Q: What surface does this nanobody cover on its target, a gamma-glutamylcyclotransferase family protein?

Target: MSIYVFVYGTLRAGEINDLARAAAARGLPAASHVGPASVPGMLVDFGNWPGLIPVDDGRRVRGDVYRVDPAMIALLDEIEEYEPGKPGCFVRRTVSARLEGAATNALLRCEYYPIDPALRAAAVDIAGDDWIAHRLSRTKQDAR

Starting nanobody: EVQLVESGGGLVQAGGSLRLSCVASGIDISRAFMAWYRQPPGNERDWVATIYRDSTLYADSVKGRFTVSRDNAKNTLYLQMNSLEPEDTATYYCWDALRDIWGQGTLVTVSS

The predicted pose of the binder on its target:
């Protein structure tokens, strides 16, 4: 059976926890890229990690949807250090992701890992909607 | 029971350095989401720095002067403060953000 995951940060292609690389390293079935998408939310910067905070004010966060084998969920929980009933930065939830380019705003129910909103007090808001764009612009600034 | 105890505050001349410590008990600091805050006299608490695993983040006012770190073997969080300015005068607190637990604070006074 298919499970859909929305990734917005370090699990995206080319990022430090790249989902496809992680699956291959563990011998799991390859994830299938469905396409770029967005979900309601805003981003914060923790330095090496973004966080997504769900919001209901029209802001959205850009990312990608993958179709994955159910065994991948255990690996993603491990990467995000999510354990039900225990305090943690990232929490697994579901969301309706809006697929980019769809004529009718196609929606797909996805698993994703937003953060505990209280952690915003210990982070820096990201004005934009895309972690990769933010990280790349920050890296150019730091290198200068 | 989680407890955080700050120490290392004191009086220092402008341009000087101090190292603050936050000793944790009841949690494994290597897995905690930790921050430093400061409360200048008569003002609100202001965020200073964050550490989570290998990631660190700083308020603009302290970048390049302050360094947050931890010693997992001692279960201790540190704030190294260099090039101190009178505006850095405050009570400094460590905070476990996931559990919303604060230490008692340690006073830093920077004289001109």
């Amino acid at each position: 059976m298919s499970i859909y995951v929305f990734v917005y940060g370090t699990l995206r292609a080319g990022e430090i926890n790249d989902l496809a690389r992680a699956a291959a390293a563990r011998g799991l079935p390859a994830a299938s890229h469905v396409g770029p998408a967005s979900v309601p939310g805003m981003l914060v910067d923790f330095g090496n990690w973004p966080g997504l905070i769900p919001v209901d004010d029209g802001r959205r966060v850009r990312g990608d949807v993958y179709r994955v084998d159910p065994a991948m969920i255990a690996l993603l929980d491990e990467i995000e250090e999510y354990e039900p009933g225990k305090p943690g930065c990232f929490v697994r939830r579901t969301v309706s992701a809006r697929l980019e380019g769809a004529a009718t705003n196609a929606l797909l129910r996805c698993e994703y890992y937003p953060i505990d909103p209280a952690l915003r007090a210990a982070a820096v808001d990201i004005a934009g909607d895309d972690w990769i764009a933010h990280r790349l612009s920050r890296t150019k600034q730091d290198a200068r | 029971e989680v407890q955080l105890v700050e120490s290392g505050g004191g009086l220092v001349q402008a341009g000087g350095s101090l190292r603050l410590s936050c000793v944790a008990s009841g949690i494994d600091i290597s897995r905690a989401f930790m921050a430093w805050y400061r409360q200048p006299p008569g003002n609100e608490r202001d965020w200073v720095a964050t550490i989570y695993r290998d990631s660190t983040l700083y308020a603009d006012s302290v970048k390049g002067r302050f360094t947050v770190s931890r010693d997992n073997a001692k279960n201790t969080l540190y704030l190294q403060m260099n090039s101190l300015e009178p505006e850095d005068t405050a009570t400094y607190y460590c905070w476990d953000a996931l559990r919303d637990i604060w230490g008692q604070g340690t006073l830093v006074t920077v004289s001109s």

A: Mostly loops and a little helix. The target offers nonpolar groups at Phe46, Trp49, Cys89, Leu119 and Ala121 to Val124, backbone for hydrogen bonding, and a negative charge at Glu81. Numbering is sequential along each chain, without an antibody scheme. All structures and outcomes here come from computation, not experiment. Each round edits the template, meaning the best design so far.

Q: Is the interaction likely to be reinforced by valine in place of Thr56 and alanine in place of Leu57, in the binder's CDR2?

A: No, likely severely undermined. Thr56 only grazes the target, but Leu57 rests on target Phe46, Ala123 and Val124. Alanine probably falls short of that patch, though no reliable complex emerges and the two edits can't be separated.

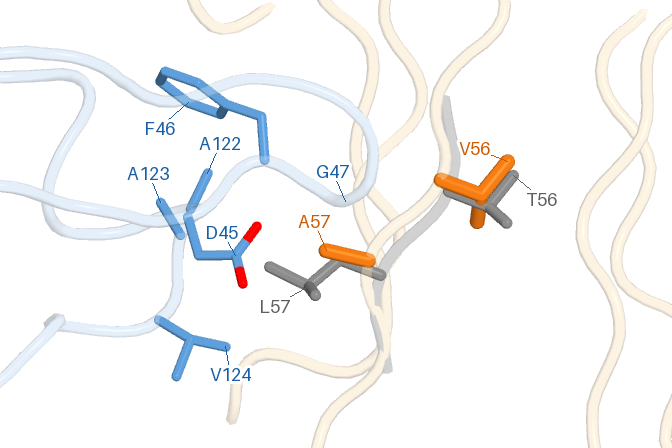
Valine in place of Thr56 and alanine in place of Leu57 near target Phe46 and Val124, with old side chains gray, new ones orange and target residues blue. The close-ups each come from a single predicted structure, whose polar contacts are dashed; the text follows the consensus of the predictions, so the two can differ.

Q: With glutamate in place of Leu57 and tryptophan in place of Leu98, what would you anticipate?

A: A steep decline in predicted binding. Both leucines make nonpolar contacts, Leu98 reaching from CDR3 to target Gly88 and Leu119. Burying a charge at 57 or crowding a large ring into 98 could each be responsible.

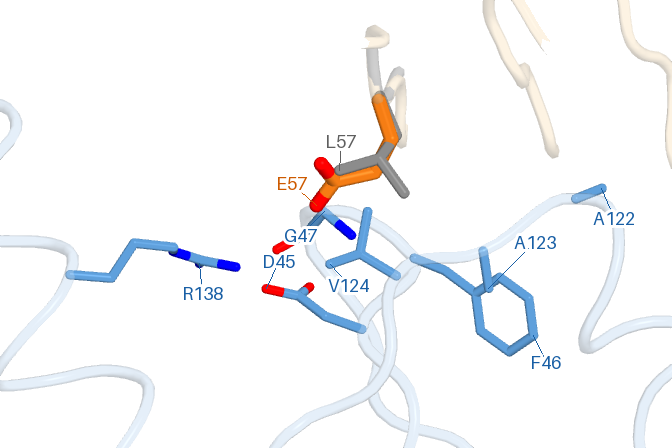
Glutamate in place of Leu57, near target Asp45, Phe46 and Val124.

Q: Should I expect phenylalanine in place of Tyr52 to boost binding?

A: No, expect essentially no change. Without its hydroxyl, this CDR2 ring keeps target Cys89 and adds Phe90, while binder Leu98 also reaches Cys89. The hydroxyl seems dispensable, but the added contacts bring no clear benefit, so the starting design remains the template.

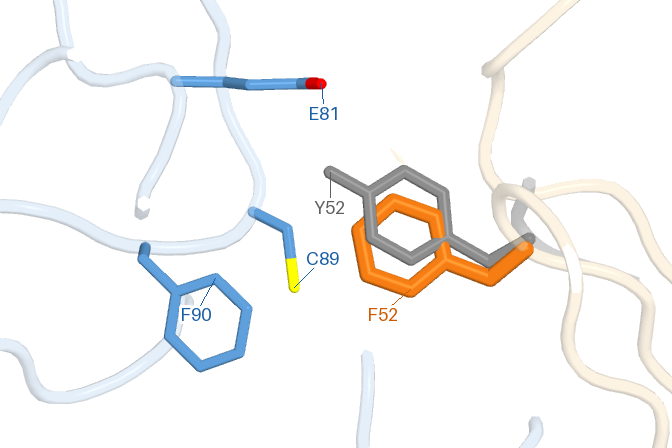
Phenylalanine in place of Tyr52, near target Glu81, Cys89 and Phe90.

Q: How would leucine in place of Phe33 and proline in place of Arg53 change the interaction?

A: They are predicted to weaken it greatly. Phe33, in CDR1, contacts target Phe46, Cys89, Leu119 and Ala122. Arg53, in CDR2, lies against target Trp49 and forms a salt bridge with Glu81. Proline removes that charge and may distort the loop, but leucine's share is unknown.

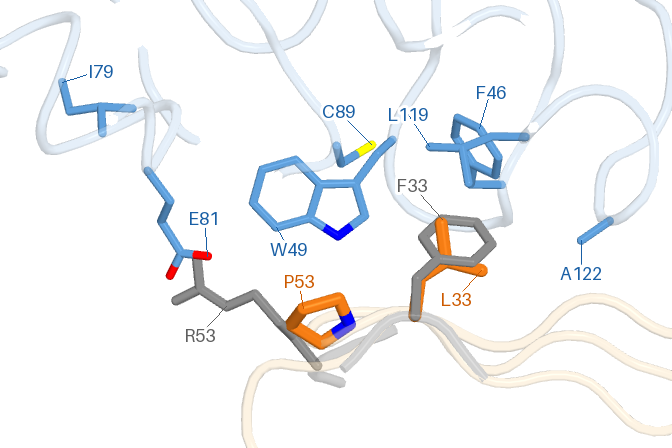
Leucine in place of Phe33 and proline in place of Arg53, near target Phe46, Trp49 and Glu81.

Q: Does binding survive tyrosine in place of Arg53 intact?

A: No, modelled binding weakens sharply. This edit isolates the arginine's position. Tyrosine could in principle lie against target Trp49, but it offers Glu81 no positive charge, which suggests that the salt bridge matters.

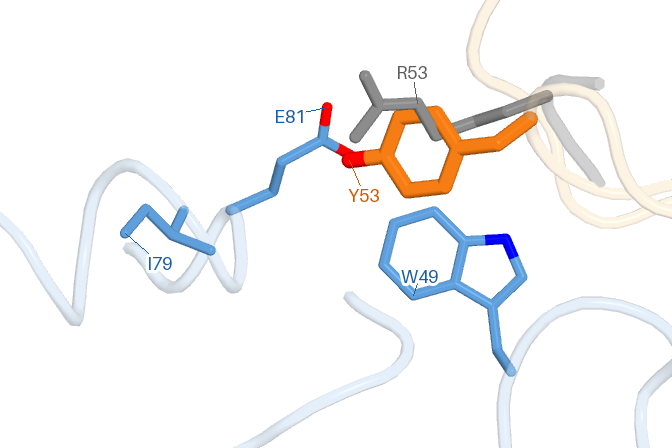
Tyrosine in place of Arg53, near target Trp49, Ile79 and Glu81.

Q: Is leucine in place of Phe33, with glycine in place of Ser55, an upgrade over the template?

A: No, it's a large predicted downgrade. Ser55, in CDR2, hydrogen-bonds to the backbone of target Phe46 and Asn48. Glycine has no hydroxyl and makes a loop more flexible, a plausible cause, although the ring at 33 disappears too.

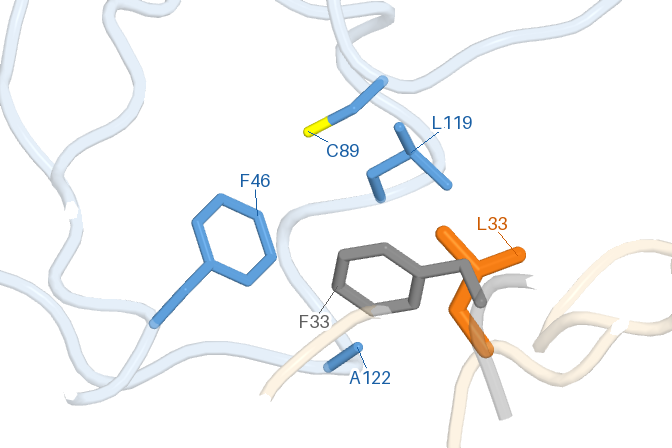
Leucine in place of Phe33, near target Phe46, Cys89 and Leu119.

Q: Is the interaction likely to be reinforced by isoleucine in place of Leu57?

A: Yes, likely reinforced. Isoleucine keeps target Phe46 and Val124, gives up Ala123 and gains Asp45 and Gly47. It is similarly hydrophobic but branches nearer the backbone, which may fit this patch better. The template now carries Ile57.

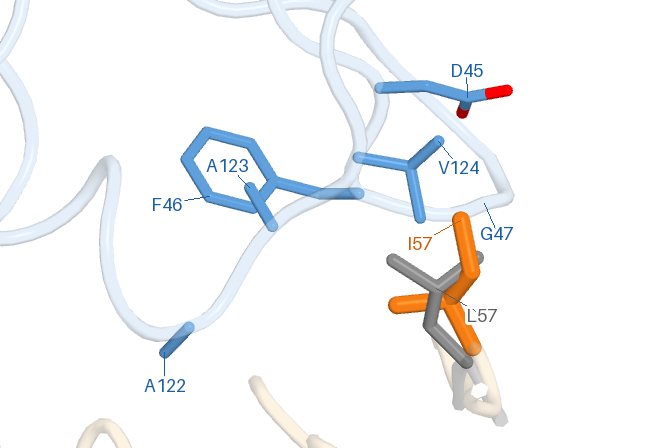
Isoleucine in place of Leu57, near target Asp45, Phe46, Gly47 and Val124.

Q: What would you anticipate from aspartate in place of Ile57?

A: A large decline in expected binding. Aspartate would put a negative charge against target Phe46 and Val124, beside the like-charged Asp45. Lost hydrophobic contact and repulsion probably both contribute.

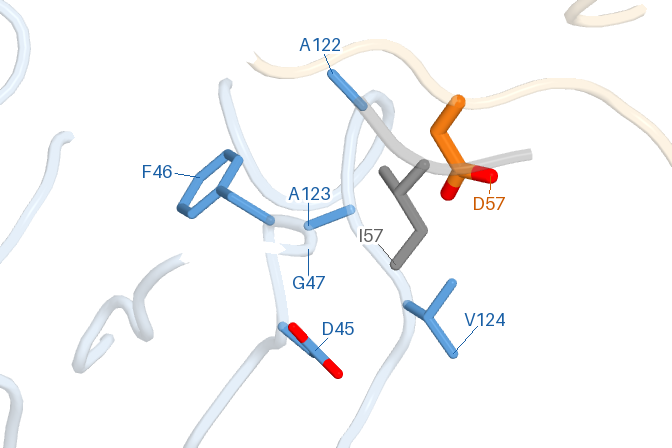
Aspartate in place of Ile57, near target Asp45, Phe46 and Val124.

Q: Should I expect a boost from phenylalanine in place of both Thr50 and Ala97?

A: No, expect a severe decline. Thr50, in CDR2, sits against target Ala122 and hydrogen-bonds to its backbone, while Ala97, in CDR3, just brushes target Leu119. Phenylalanine cannot stand in for a hydroxyl, and either ring may be too bulky.

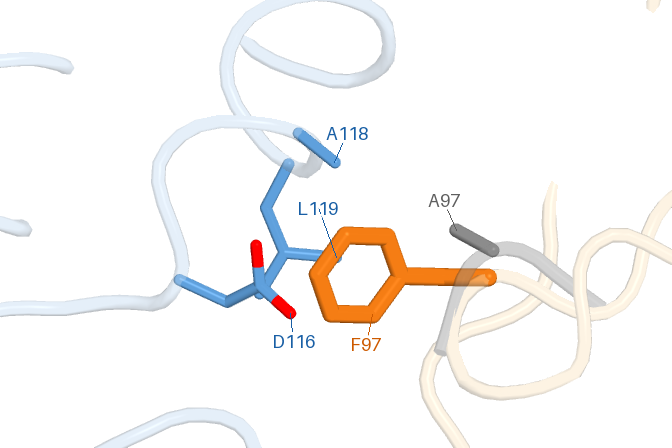
Phenylalanine in place of Ala97, near target Asp116, Ala118 and Leu119.

Q: How would arginine in place of Ala32 and glycine in place of Arg53 change the interaction?

A: They would likely weaken it drastically. Ala32, in CDR1, has no consistent target contact, and glycine removes the side chain that meets target Trp49 and Glu81. An arginine at 32 apparently doesn't compensate, and may do harm of its own.

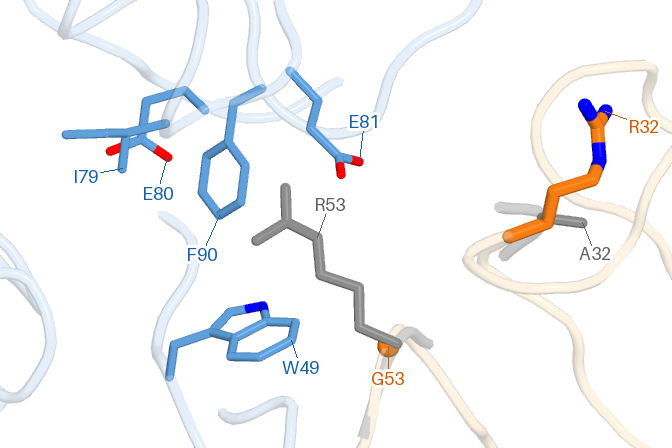
Arginine in place of Ala32 and glycine in place of Arg53, near target Trp49, Glu80 and Glu81.

Q: Does binding survive leucine in place of Phe33 together with aspartate in place of Ile57?

A: No, it is predicted to fall steeply. Both template residues contact target Phe46. Aspartate at 57 is already very costly alone, so this round says little about leucine at 33.

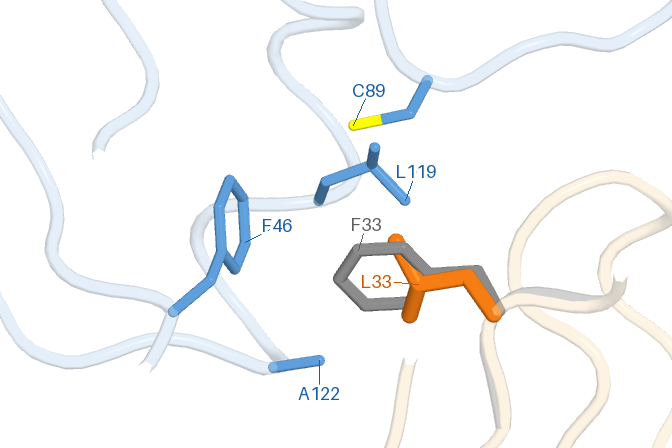
Leucine in place of Phe33, near target Phe46, Leu119 and Ala122.

Q: Is phenylalanine in place of Tyr52, with valine in place of Leu98, an upgrade?

A: Yes, a predicted upgrade, and both edits enter the template. Position 52 loses the hydrogen bond to target Glu81 that tyrosine makes in the Ile57 design, but keeps Cys89 and adds Trp49 and Phe90. Valine retains target Pro87, Gly88 and Leu119 and adds Cys89.

Elsewhere, binder Trp95 gains target Ala122, binder Ile57 leaves Gly47, and binder Asp54 loses a backbone hydrogen bond to Asn48. Since phenylalanine alone is neutral on the starting design, valine or the combination may explain the gain.

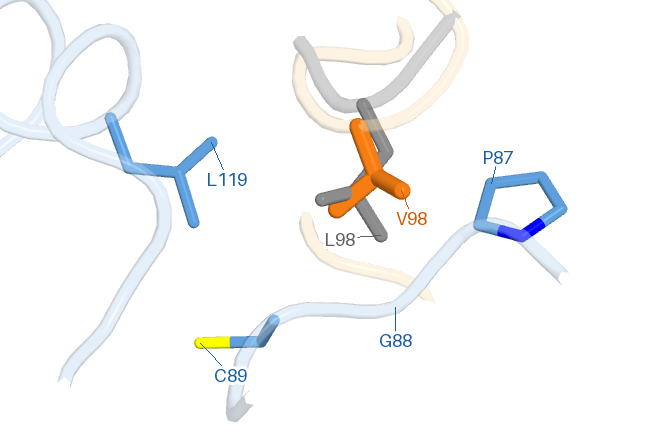
Valine in place of Leu98, near target Pro87, Gly88, Cys89 and Leu119.

Q: Is the interaction likely to be reinforced by leucine in place of Phe33 and tryptophan in place of Phe52?

A: Yes, likely reinforced, and both are carried forward. Leucine keeps target Phe46 and Leu119 and trades Ala122 for Cys89. Tryptophan holds target Trp49, Cys89 and Phe90 and adds Phe46. Binder Ile57 shifts from target Asp45 and Val124 to Ala123.

A smaller residue may leave room for a larger neighbor, though neither edit is isolated. Leucine is evidently tolerated here, so its partner edits probably account for the earlier losses.

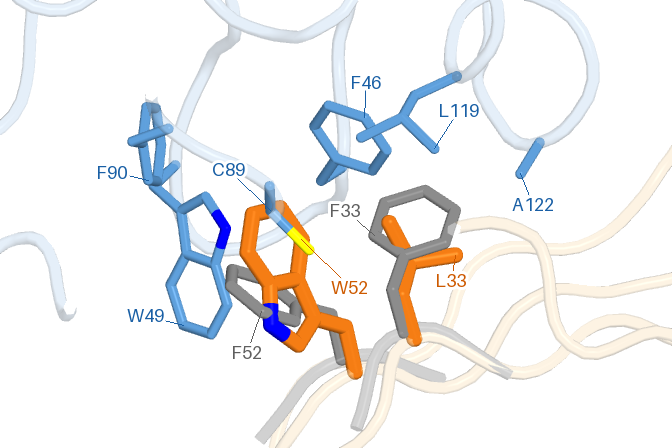
Leucine in place of Phe33 and tryptophan in place of Phe52, near target Phe46, Trp49, Cys89 and Phe90.

Q: With glutamine in place of Thr50 and aspartate in place of Arg53, what would you anticipate?

A: A major decline in computed binding. Glutamine may be too long to reproduce threonine's hydrogen bond to target Ala122, and aspartate would face target Glu81 with a like charge instead of a salt bridge. Either could suffice.

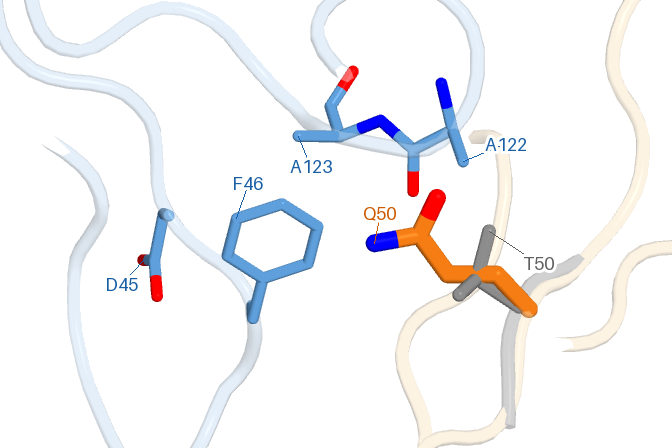
Glutamine in place of Thr50, near target Phe46, Ala122 and Ala123.

Q: Should I expect histidine in place of Ser55 to boost binding?

A: No, expect a sharp decline. Serine nestles against target Asn48 and Trp49 while bonding to that loop's backbone. A histidine ring probably cannot fit and preserve those bonds, though its own placement is uncertain.

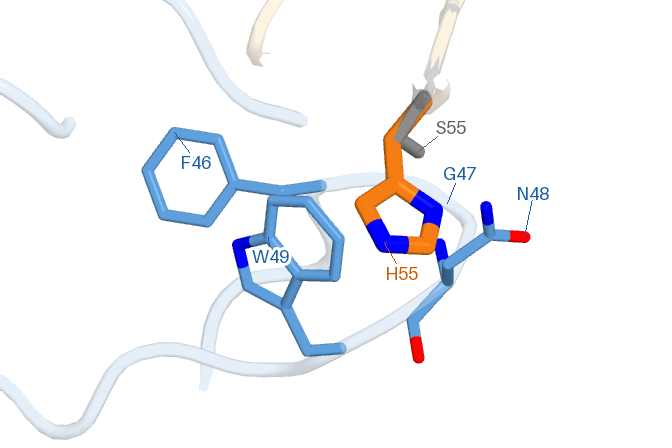
Histidine in place of Ser55, near target Phe46, Gly47, Asn48 and Trp49.

Q: How would tyrosine in place of Trp95 change the interaction?

A: It is predicted to weaken it greatly. Trp95, in CDR3, covers target Ala121 and Ala122. Tyrosine's smaller ring may cover these helical alanines poorly, but the contacts don't fully explain so large a loss.

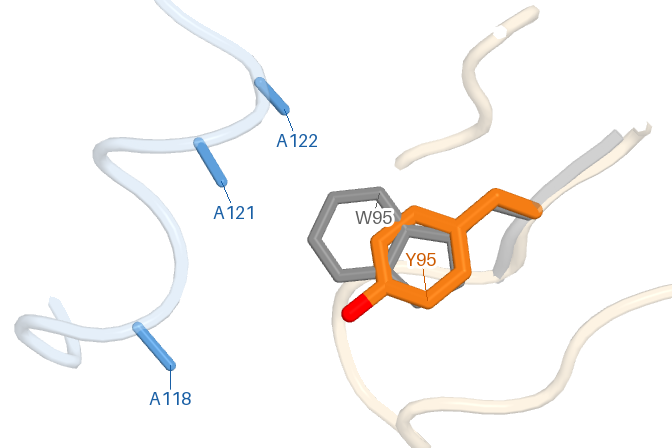
Tyrosine in place of Trp95, near target Ala118, Ala121 and Ala122.

Q: Does binding survive phenylalanine in place of Trp52 and threonine in place of Asp54 intact?

A: Yes, and it is predicted to improve, so both join the template. Phenylalanine meets the same target residues as tryptophan, and CDR2 position 54 only skims target Asn48 and Trp49 either way. Binder Leu33 moves from target Cys89 to Ala122, which binder Trp47 releases. These shifts don't clearly explain the gain or credit either edit.

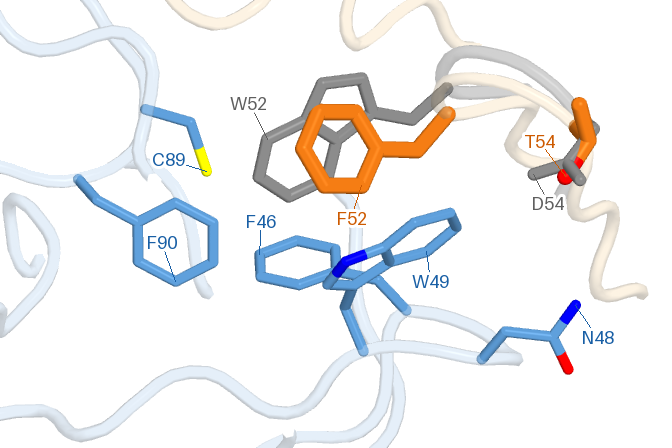
Phenylalanine in place of Trp52 and threonine in place of Asp54, near target Phe46, Asn48, Trp49 and Phe90.

Q: Is tryptophan in place of Thr50, with isoleucine in place of Val98, an upgrade?

A: No, a large downgrade is expected. Tryptophan removes the hydroxyl beside target Ala122 and adds considerable bulk. That seems the likelier cause, though isoleucine could also disturb valine's fit against target Pro87 to Cys89 and Leu119.

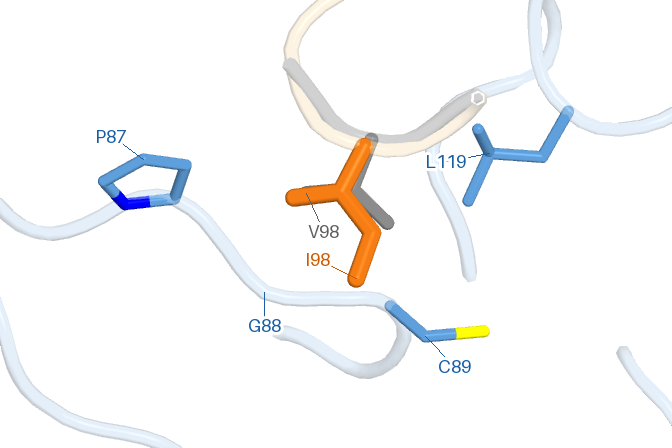
Isoleucine in place of Val98, near target Pro87, Cys89 and Leu119.

Q: Which design comes out best overall?

A: The one with Leu33, Phe52, Thr54, Ile57 and Val98. It has a confidently modelled interface and is predicted to bind far better than the start.

Its sequence: EVQLVESGGGLVQAGGSLRLSCVASGIDISRALMAWYRQPPGNERDWVATIFRTSTIYADSVKGRFTVSRDNAKNTLYLQMNSLEPEDTATYYCWDAVRDIWGQGTLVTVSS

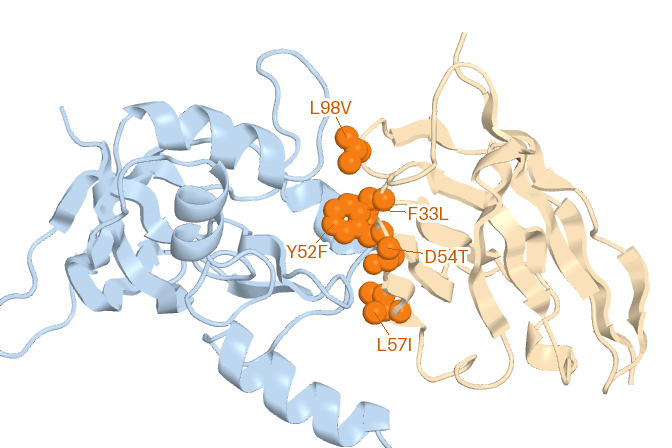
The whole final complex, with the target pale blue, the binder pale orange and side chains that differ from the start as orange spheres.

Q: What does this target want from a binder?

A: The predictions favor well-fitted nonpolar side chains around target Phe46, Cys89 and Leu119: isoleucine at binder position 57 and, in combination, leucine at 33, phenylalanine at 52 and valine at 98. They also favor the broad ring of Trp95 over the target's helical alanines.

Among polar contacts, they favor keeping the small hydroxyl residues Thr50 and Ser55 against target backbone, and Arg53 paired with target Glu81. In the best design, binder Arg31 also pairs with Glu81, while framework Tyr37 bonds to the backbone of target Ala121 and framework Trp47 rests on Val124, though no edit tests these three.

They disfavor acidic residues at 57, bulk at 55, tyrosine at 95 and losing Arg53. Larger residues at 50 also look worth avoiding, though that evidence comes only from paired edits.